The binder covers a patch of β-sheet, with its adjoining loops and the edge of a helix, on a ferroxidase from core chlorophytes. All structures and binding effects described here come from computation, and only experiments could confirm them.

Target sequence: MPALRAPHHLKFKRGFSEDLRVVSSSLTENDYHHVADATMEVMAEKLEAYVEESDVDGGDVEYSQGVLTVKLGPKGTFVVNKQTPNRQIWLSSPVSGPFRFDYEGGRWRYSRDHRDLLLLLQEEIGGLVGRPLQLE

Starting design, a 77-residue minibinder: MRSLRDILSDAELRQFRRMFDELRELRDRIRRRRDGGDGGDEDIEEFRDMFAFFLFVMRRFFGNEDDFLYVLRRLLQ

The predicted pose of the binder on its target:
Amino acid sequence: MPALRAPHHLKFKRGFSEDLRVVSSSLTENDYHHVADATMEVMAEKLEAYVEESDVDGGDVEYSQGVLTVKLGPKGTFVVNKQTPNRQIWLSSPVSGPFRFDYEGGRWRYSRDHRDLLLLLQEEIGGLVGRPLQLE
Amino acid sequence: MRSLRDILSDAELRQFRRMFDELRELRDRIRRRRDGGDGGDEDIEEFRDMFAFFLFVMRRFFGNEDDFLYVLRRLLQ
Repeated sequence: MPALRAPHHLKFKRGFSEDLRVVSSSLTENDYHHVADATMEVMAEKLEAYVEESDVDGGDVEYSQGVLTVKLGPKGTFVVNKQTPNRQIWLSSPVSGPFRFDYEGGRWRYSRDHRDLLLLLQEEIGGLVGRPLQLE
Repeated sequence: MRSLRDILSDAELRQFRRMFDELRELRDRIRRRRDGGDGGDEDIEEFRDMFAFFLFVMRRFFGNEDDFLYVLRRLLQ
């Protein structure tokens, strides 16, 4: 049984004649945990390596109980948190402020401006540290 | 009396102010929609959830309840 609702070219429904968009609120709790945990774990692993390899002053990465904390010393702290009741991932960024991301077509996007969670962190953390960061 | 700068860095202060600014924007949207006769439960839920997130993020920055409560009072006023 596939864990995902749809293959790459079929989001929730085959054919896509209904012009439906997958939103976080349509996910089961198990589906939400599957996709959110995968995203959080990839971010935690890559950011931990990045912060260590970049020798970031005051740098520290912690991931536990659905909360990822990325400390960059005087450059600030990013907090990324699973919000299971809403089927969302929330971010507090020292650069651009708070976001609430929905899962849309394999990506975590902010509904108001469609910004992508991973791309946002790549740009902002990479810019703060001064080294390229790859999260996807 | 301790200053906010004794407890939080400039970056941390800016981060919390941005979250507080988002809370104000949500409050203002709720007020505008009530005045226009279009008050929705979704806006109130969004404000409540963002306020809870604000408190959660702040709580992670403090080692004790007194510092947390002090900063919270200063930011709300």

The target's strands expose V67, T77, V79, W90 and S92, beside a loop running from S93 to P98 and the positively charged R100 and R112. The binder's first helix follows the loop with Q15, R18 and M19, while its second lays F53, F56, V57 and F61 across the sheet. Binder E22 and E46 face the arginines. Each trial makes several replacements in the working design, the best binder up to that point.

In trial 1, M19→F/E46→Q/F56→Q lowers predicted affinity. The variant cannot be placed reliably on the target, so only the old contacts offer clues. Neutral glutamine cannot reproduce the salt bridge from E46 to target R100, and it offers less nonpolar surface than F56 does against target V67 and N81. Phenylalanine may also fit poorly where M19 meets target S92 and P98.

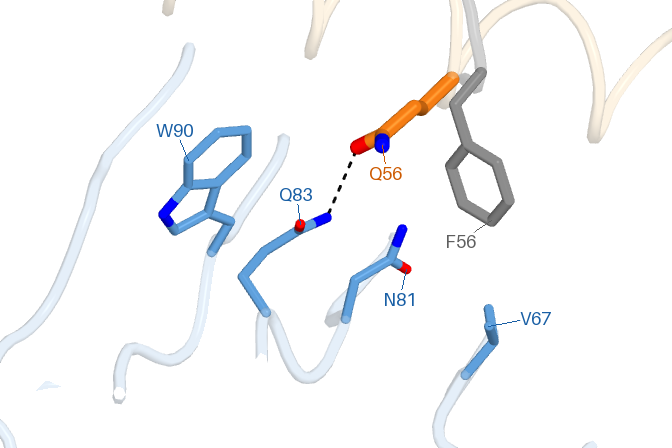
Binder F56→Q near target V67, N81 and W90, with the old side chain gray, the new one orange and target residues blue. The close-ups each come from a single predicted structure, whose polar contacts are dashed; the description keeps to bonds found in a majority of the models.

Trial 2, M19→E/M50→D/V57→Q, has a strongly negative predicted effect. In the working design both methionines lie against target P98, and V57 covers target V79 and S92. No dependable binding mode emerges, plausibly because charged and polar side chains are costly to strip of water and bury on this surface.

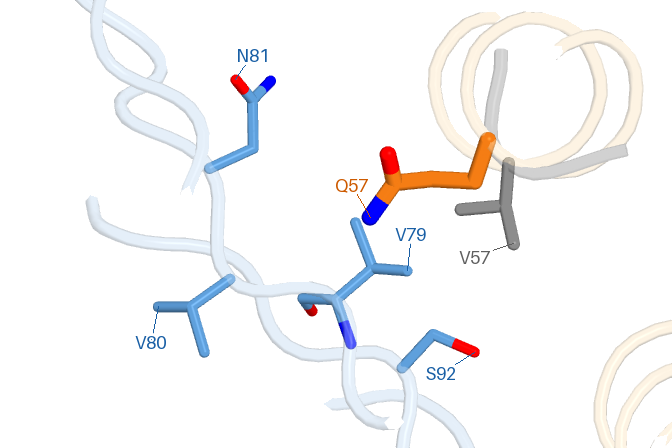
Binder V57→Q beside target V79, N81 and S92, with the variant superimposed on the earlier design's pose.

With E22→S/D49→R/F53→L in trial 3, predicted affinity is much lower. The replacements remove the salt bridges from E22 to target R100 and R112, the aspartate that hydrogen-bonds to target N86, and the aromatic ring resting on target W90, L91 and S92. The new arrangement is uncertain, but a more positive binder probably suits the target's arginines poorly.

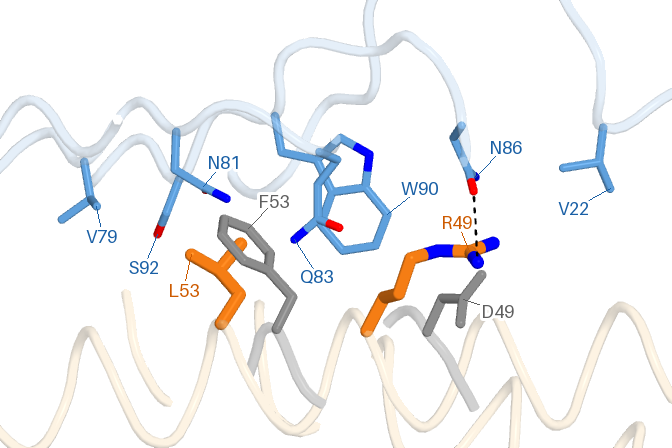
Binder F53→L and D49→R with target N81, N86, W90 and S92.

Trial 4 introduces L26→F/E46→A/F61→K, and the predicted effect is negative. Binder L26 only grazes target R100, whereas E46 pairs with its charge and F61 leans on target T77. Losing either of the latter contacts could matter, though the variant's position is too uncertain to tell.

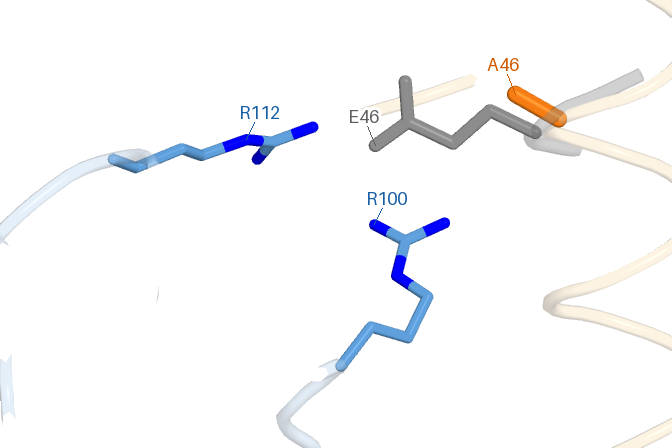
Binder E46→A near target R100 and R112, with the variant overlaid on the earlier design's pose.

L26→E/E46→W/D49→T, in trial 5, gives lower predicted affinity. Tryptophan puts a bulky neutral ring where an acid meets target R100, and threonine may not reach target N86 and W90 as D49 does. The added acid at binder position 26 apparently fails to compensate, but there is no trustworthy model of the new contacts.

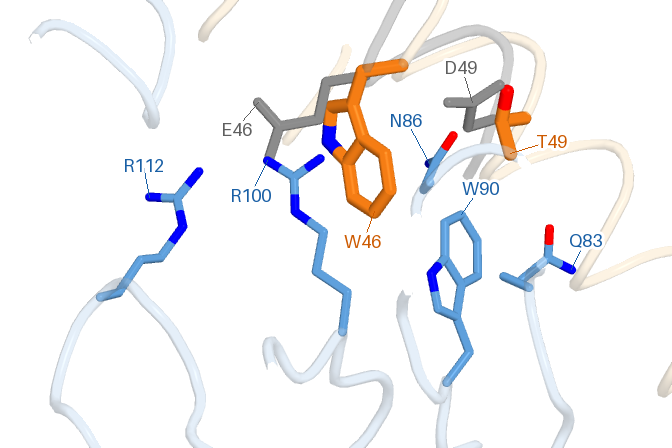
Binder E46→W and D49→T with target N86, W90, R100 and R112.

In trial 6, L4→M/R29→E/D49→L leaves predicted affinity about the same. Replacing R29 removes a positive charge close to target R112, but L49 gives up the hydrogen bond to target N86 and only brushes that residue and W90. The binder shifts, drawing M19 off target S92 and P98, while position 4 makes no lasting contact. Gains and losses may cancel, and the starting design is kept.

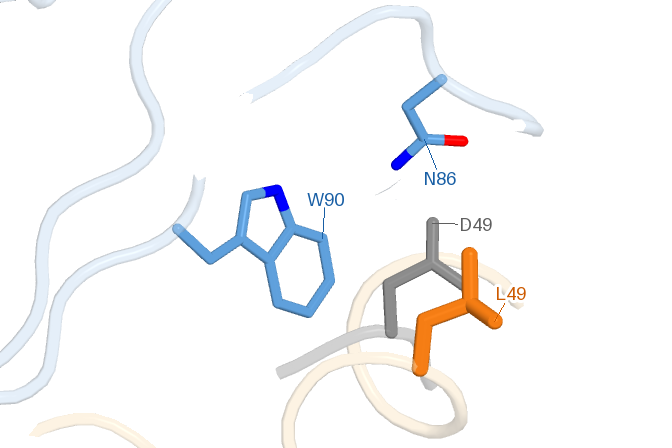
Binder D49→L beside target N86 and W90.

Trial 7 makes Q15→W/M19→D/M50→Y, and predicted affinity is far lower. Binder Q15 hydrogen-bonds to the backbone of target T77 and S92 and to the S92 side chain, a network that tryptophan is ill equipped to copy. Aspartate and tyrosine also bring charge and bulk to the methionine sites around target P98. Any of these could explain why the variant finds no clear placement.

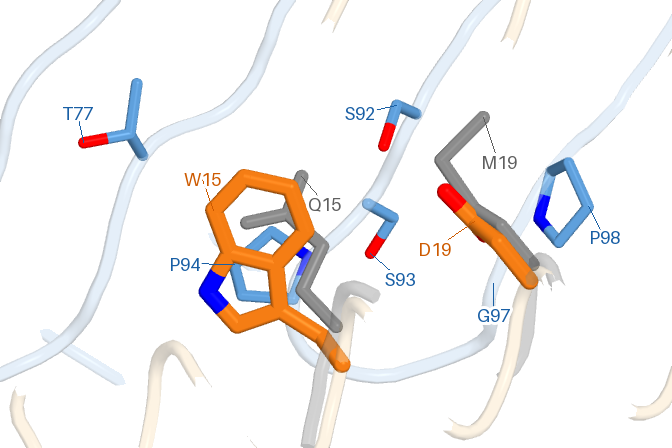
Binder Q15→W and M19→D near target T77, S92, P94 and P98, with the variant superimposed on the earlier design's pose.

For F56→S/V57→A/F61→E, trial 8, the predicted effect is negative. The original side chains form a nonpolar face over target V67, V79 and T77. Making them smaller or polar probably leaves that part of the sheet poorly covered, although the variant's own contacts cannot be assigned.

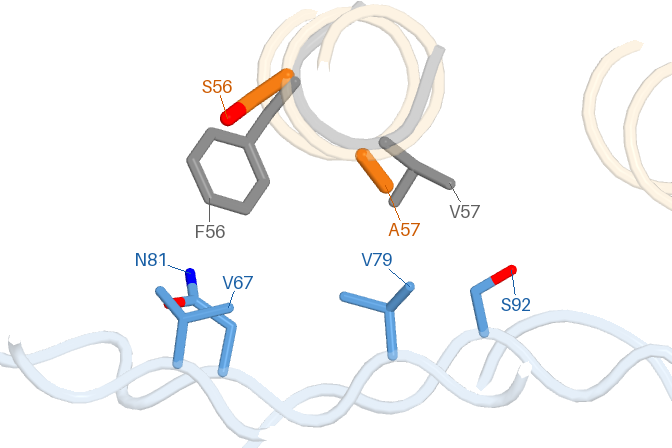
Binder V57→A and F56→S near target V67, V79, N81 and S92, with the variant overlaid on the earlier design's pose.

Trial 9, A11→V/Q15→E/E46→A, lowers predicted affinity sharply. Binder A11 only skims target P74, K75 and G76. Glutamate keeps the shape of Q15 but lacks its hydrogen-bond donor, a likely handicap against the target backbone, and A46 cannot pair with target R100. These remain inferences, since the complex is not modelled with confidence.

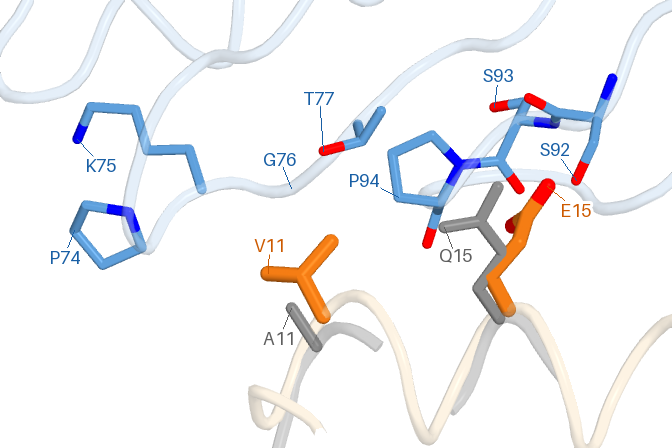
Binder Q15→E and A11→V with target K75, T77, S92 and P94.

In trial 10, D21→A/E46→D/R60→I gives higher predicted affinity. The shorter D46 retains the salt bridge to target R100. I60 exchanges the arginine's contact with target V67 and hydrogen bond to T69 for nonpolar packing against V79, and as the binder shifts, its R18 meets target S96. Position 21 stays off the interface. Better coverage of the sheet with the charge pair intact may explain the gain, and all three replacements enter the working design.

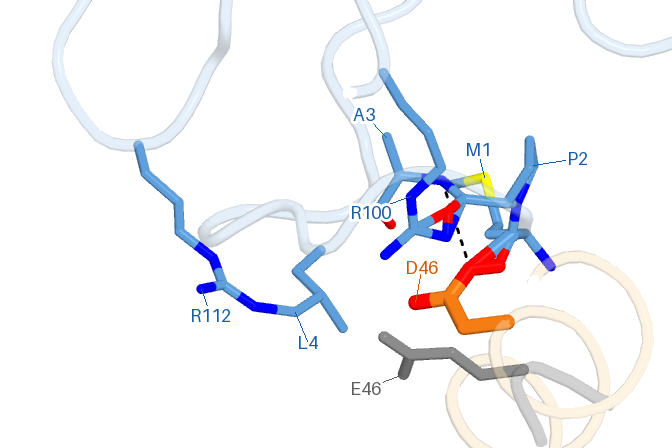
Binder E46→D with target R100 and R112.

With S9→A/E22→S/I60→Y in trial 11, the predicted effect is strongly negative. S22 loses the glutamate's contact with target P98 and its salt bridges to R100 and R112. The binder moves, and Y60 rests on target T69 instead of V79. Position 9 has no stable contact either way, so the other two replacements are the likelier causes.

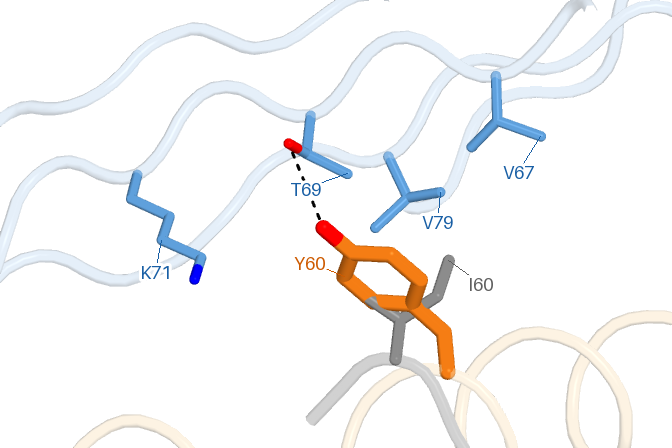
Binder I60→Y among target V67, T69, K71 and V79.

Trial 12 introduces F20→M/D49→L/G63→P, with a positive predicted effect. L49 trades the hydrogen bond to target N86 for a nonpolar seat against P85 and W90, a closer fit than leucine finds in trial 6. In the shifted pose, binder R18 bonds to the backbone of target S93 and S96 instead of V95, while Q15 releases the target S92 backbone and M50 leaves target P98. Binder M20 and P63 have no steady partners but could influence its shape. All three are carried forward.

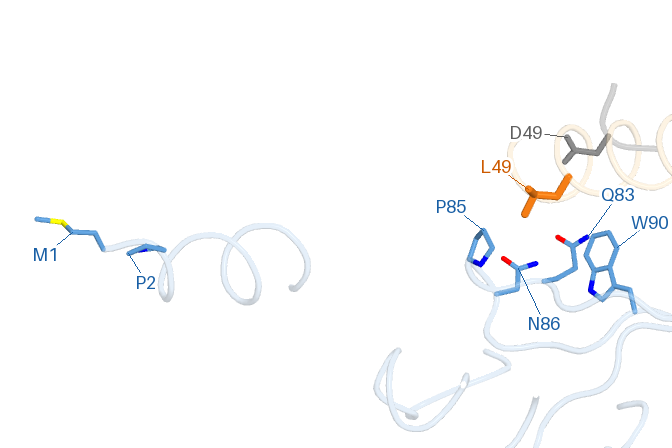
Binder D49→L with target Q83, P85, N86 and W90.

L4→M/A11→I/R24→Q/E42→D, in trial 13, raises predicted affinity. The larger I11 reaches the ring of target P94, where alanine has no persistent contact. This added nonpolar packing is a plausible cause, since the other three positions stay clear of the target, but it is not tested alone. The variant becomes the working design.

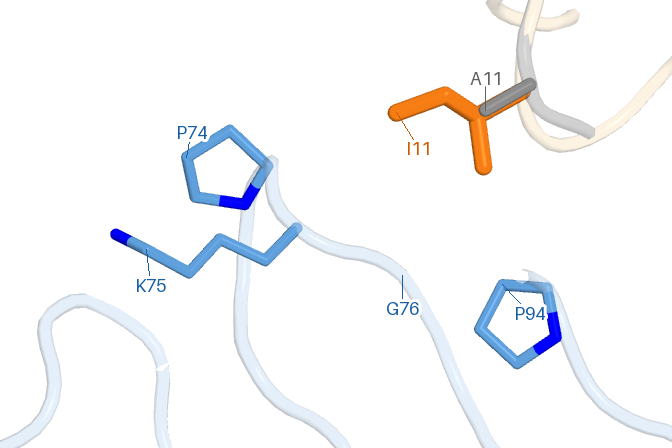
Binder A11→I near target P74, K75, G76 and P94.

In trial 14, R29→E/G39→D/A52→G has an essentially neutral predicted effect. Binder R29 sits near the like charges of target R100 and R112, yet E29 forms no lasting interaction with either, and positions 39 and 52 remain out of contact. Relieving that repulsion seems to offer little in this combination, and the replacements are not kept.

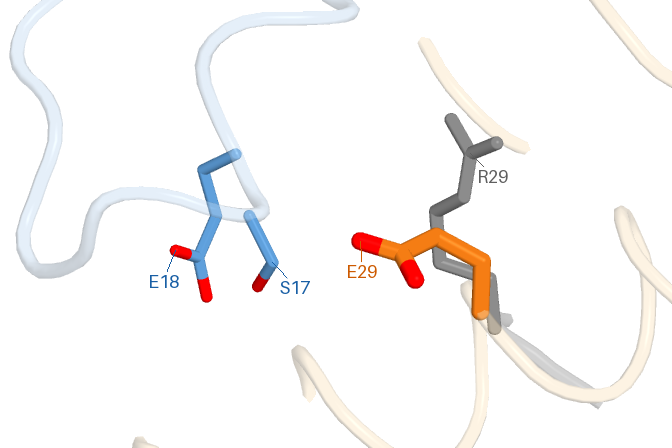
Binder R29→E with target S17 and E18, the old binder being superimposed on the new pose.

Trial 15, Q15→Y/R18→T/M19→W/M50→W, gives much lower predicted affinity. Y15 still hydrogen-bonds to target S92 but not to the T77 backbone, and T18 loses the arginine's hold on target V95, S96 and G97. Both tryptophans lie against target P98, while binder E22 loses its salt bridges to target R100 and R112. Extra aromatic surface apparently cannot make up for these polar interactions.

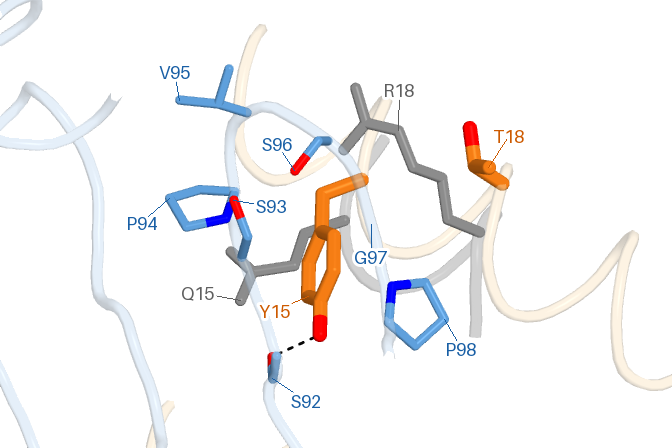
Binder Q15→Y and R18→T along target S92 to P98.

After M19→V/E22→Y/L49→M/F53→W in trial 16, predicted affinity is little changed. Y22 lacks the salt bridges but stays against target P98 and hydrogen-bonds to R100. W53 keeps its place on target W90, L91 and S92 and adds a hydrogen bond to N81. Meanwhile V19 loses target S92, M49 moves from target W90 to N86, and binder M50 leaves target R100. The new contacts may balance the lost ones, and the working design stands.

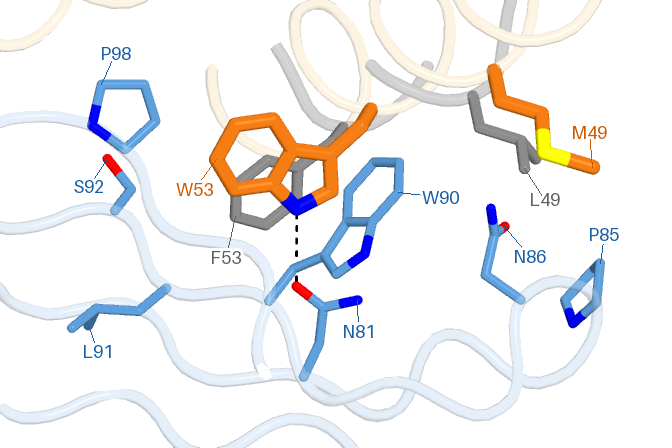
Binder F53→W and L49→M with target N81, P85, N86, W90 and S92.

Trial 17 makes I11→L/Q15→E/R18→Y/F56→Y, and the predicted effect is large and negative. L11 has only a glancing contact with target P94. E15 and Y18 remain against the loop but lose the backbone hydrogen bonds to target T77 and V95, respectively, which may be the main cost. Y56 preserves the contact with target V67, while a shift in pose separates binder M19 from target S92 and binder E22 from target P98.

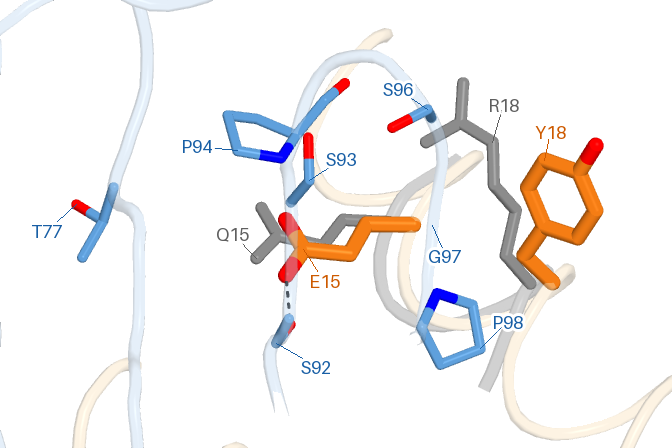
Binder Q15→E and R18→Y with target T77, S92, P94, S96 and P98.

With I11→Y/R18→N/L26→Y in trial 18, predicted affinity is far lower. Y11 touches target K75, P94 and L128, and Y26 hydrogen-bonds to target R100, but binder E22 loses its salbridge partner R100. The short N18 merely skirts the loop and makes no bond to the target V95 backbone. The losses appear to outweigh what the tyrosines add.

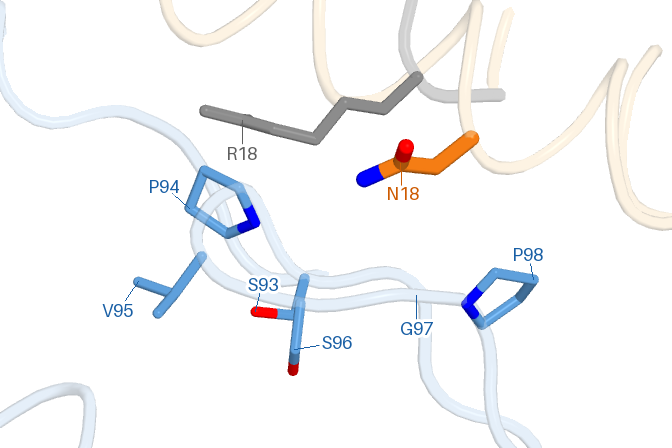
Binder R18→N beside the target loop from S93 to P98.

Trial 19, R18→N/E22→L/L49→T/M50→L, has a strongly negative predicted effect. N18 lets go of the loop, and L22 retains target P98 but cannot pair with the arginines. T49 gives up target P85 and hydrogen-bonds to R100, while L50 moves to target P98. The binder also shifts, pulling I11 from target P94 and M19 from target S92, which suggests a general loosening of the first helix's grip.

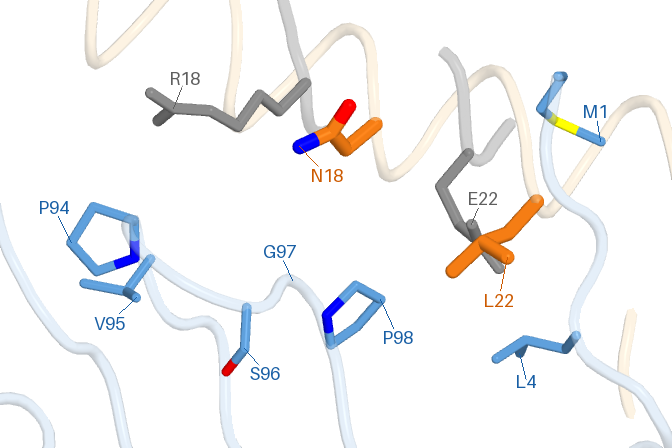
Binder R18→N and E22→L with target P94 to P98.

The best design overall is the one from trial 13, with far higher predicted affinity than the start and a confidently modelled interface. It carries L4→M/A11→I/F20→M/D21→A/R24→Q/E42→D/E46→D/D49→L/R60→I/G63→P.

Final sequence: MRSMRDILSDIELRQFRRMMAELQELRDRIRRRRDGGDGGDDDIEDFRLMFAFFLFVMRIFFPNEDDFLYVLRRLLQ

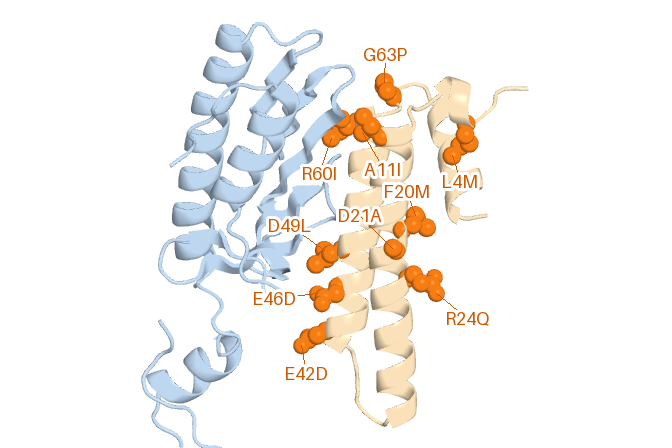
The whole final complex, with the target pale blue, the binder pale orange and side chains that differ from the start as orange spheres.

The predictions favor a binder that hydrogen-bonds along the target's loop, covers its sheet with nonpolar side chains and meets its arginines with acids, although each preference is inferred from grouped replacements. On the first helix, they favor glutamine at 15 for target T77 and S92, arginine at 18 for the loop backbone, and nonpolar I11 and M19 against target P94 and P98. Glutamate at binder position 22 suits target R100 and R112, with tyrosine tolerated in one combination, and an acid at 46 supplies a further partner for R100. On the second helix, the favored face places L49, M50 and F53 around target W90, F56 on target V67, V57 and I60 on target V79, and F61 on target T77.

The predictions disfavor small or polar substitutes across that nonpolar face, acids at binder positions 19 and 50, serine or leucine at 22, and loss of the charge at 46. Every variant that replaces binder Q15 or R18 has much lower predicted affinity, even when larger aromatic side chains find new contacts nearby.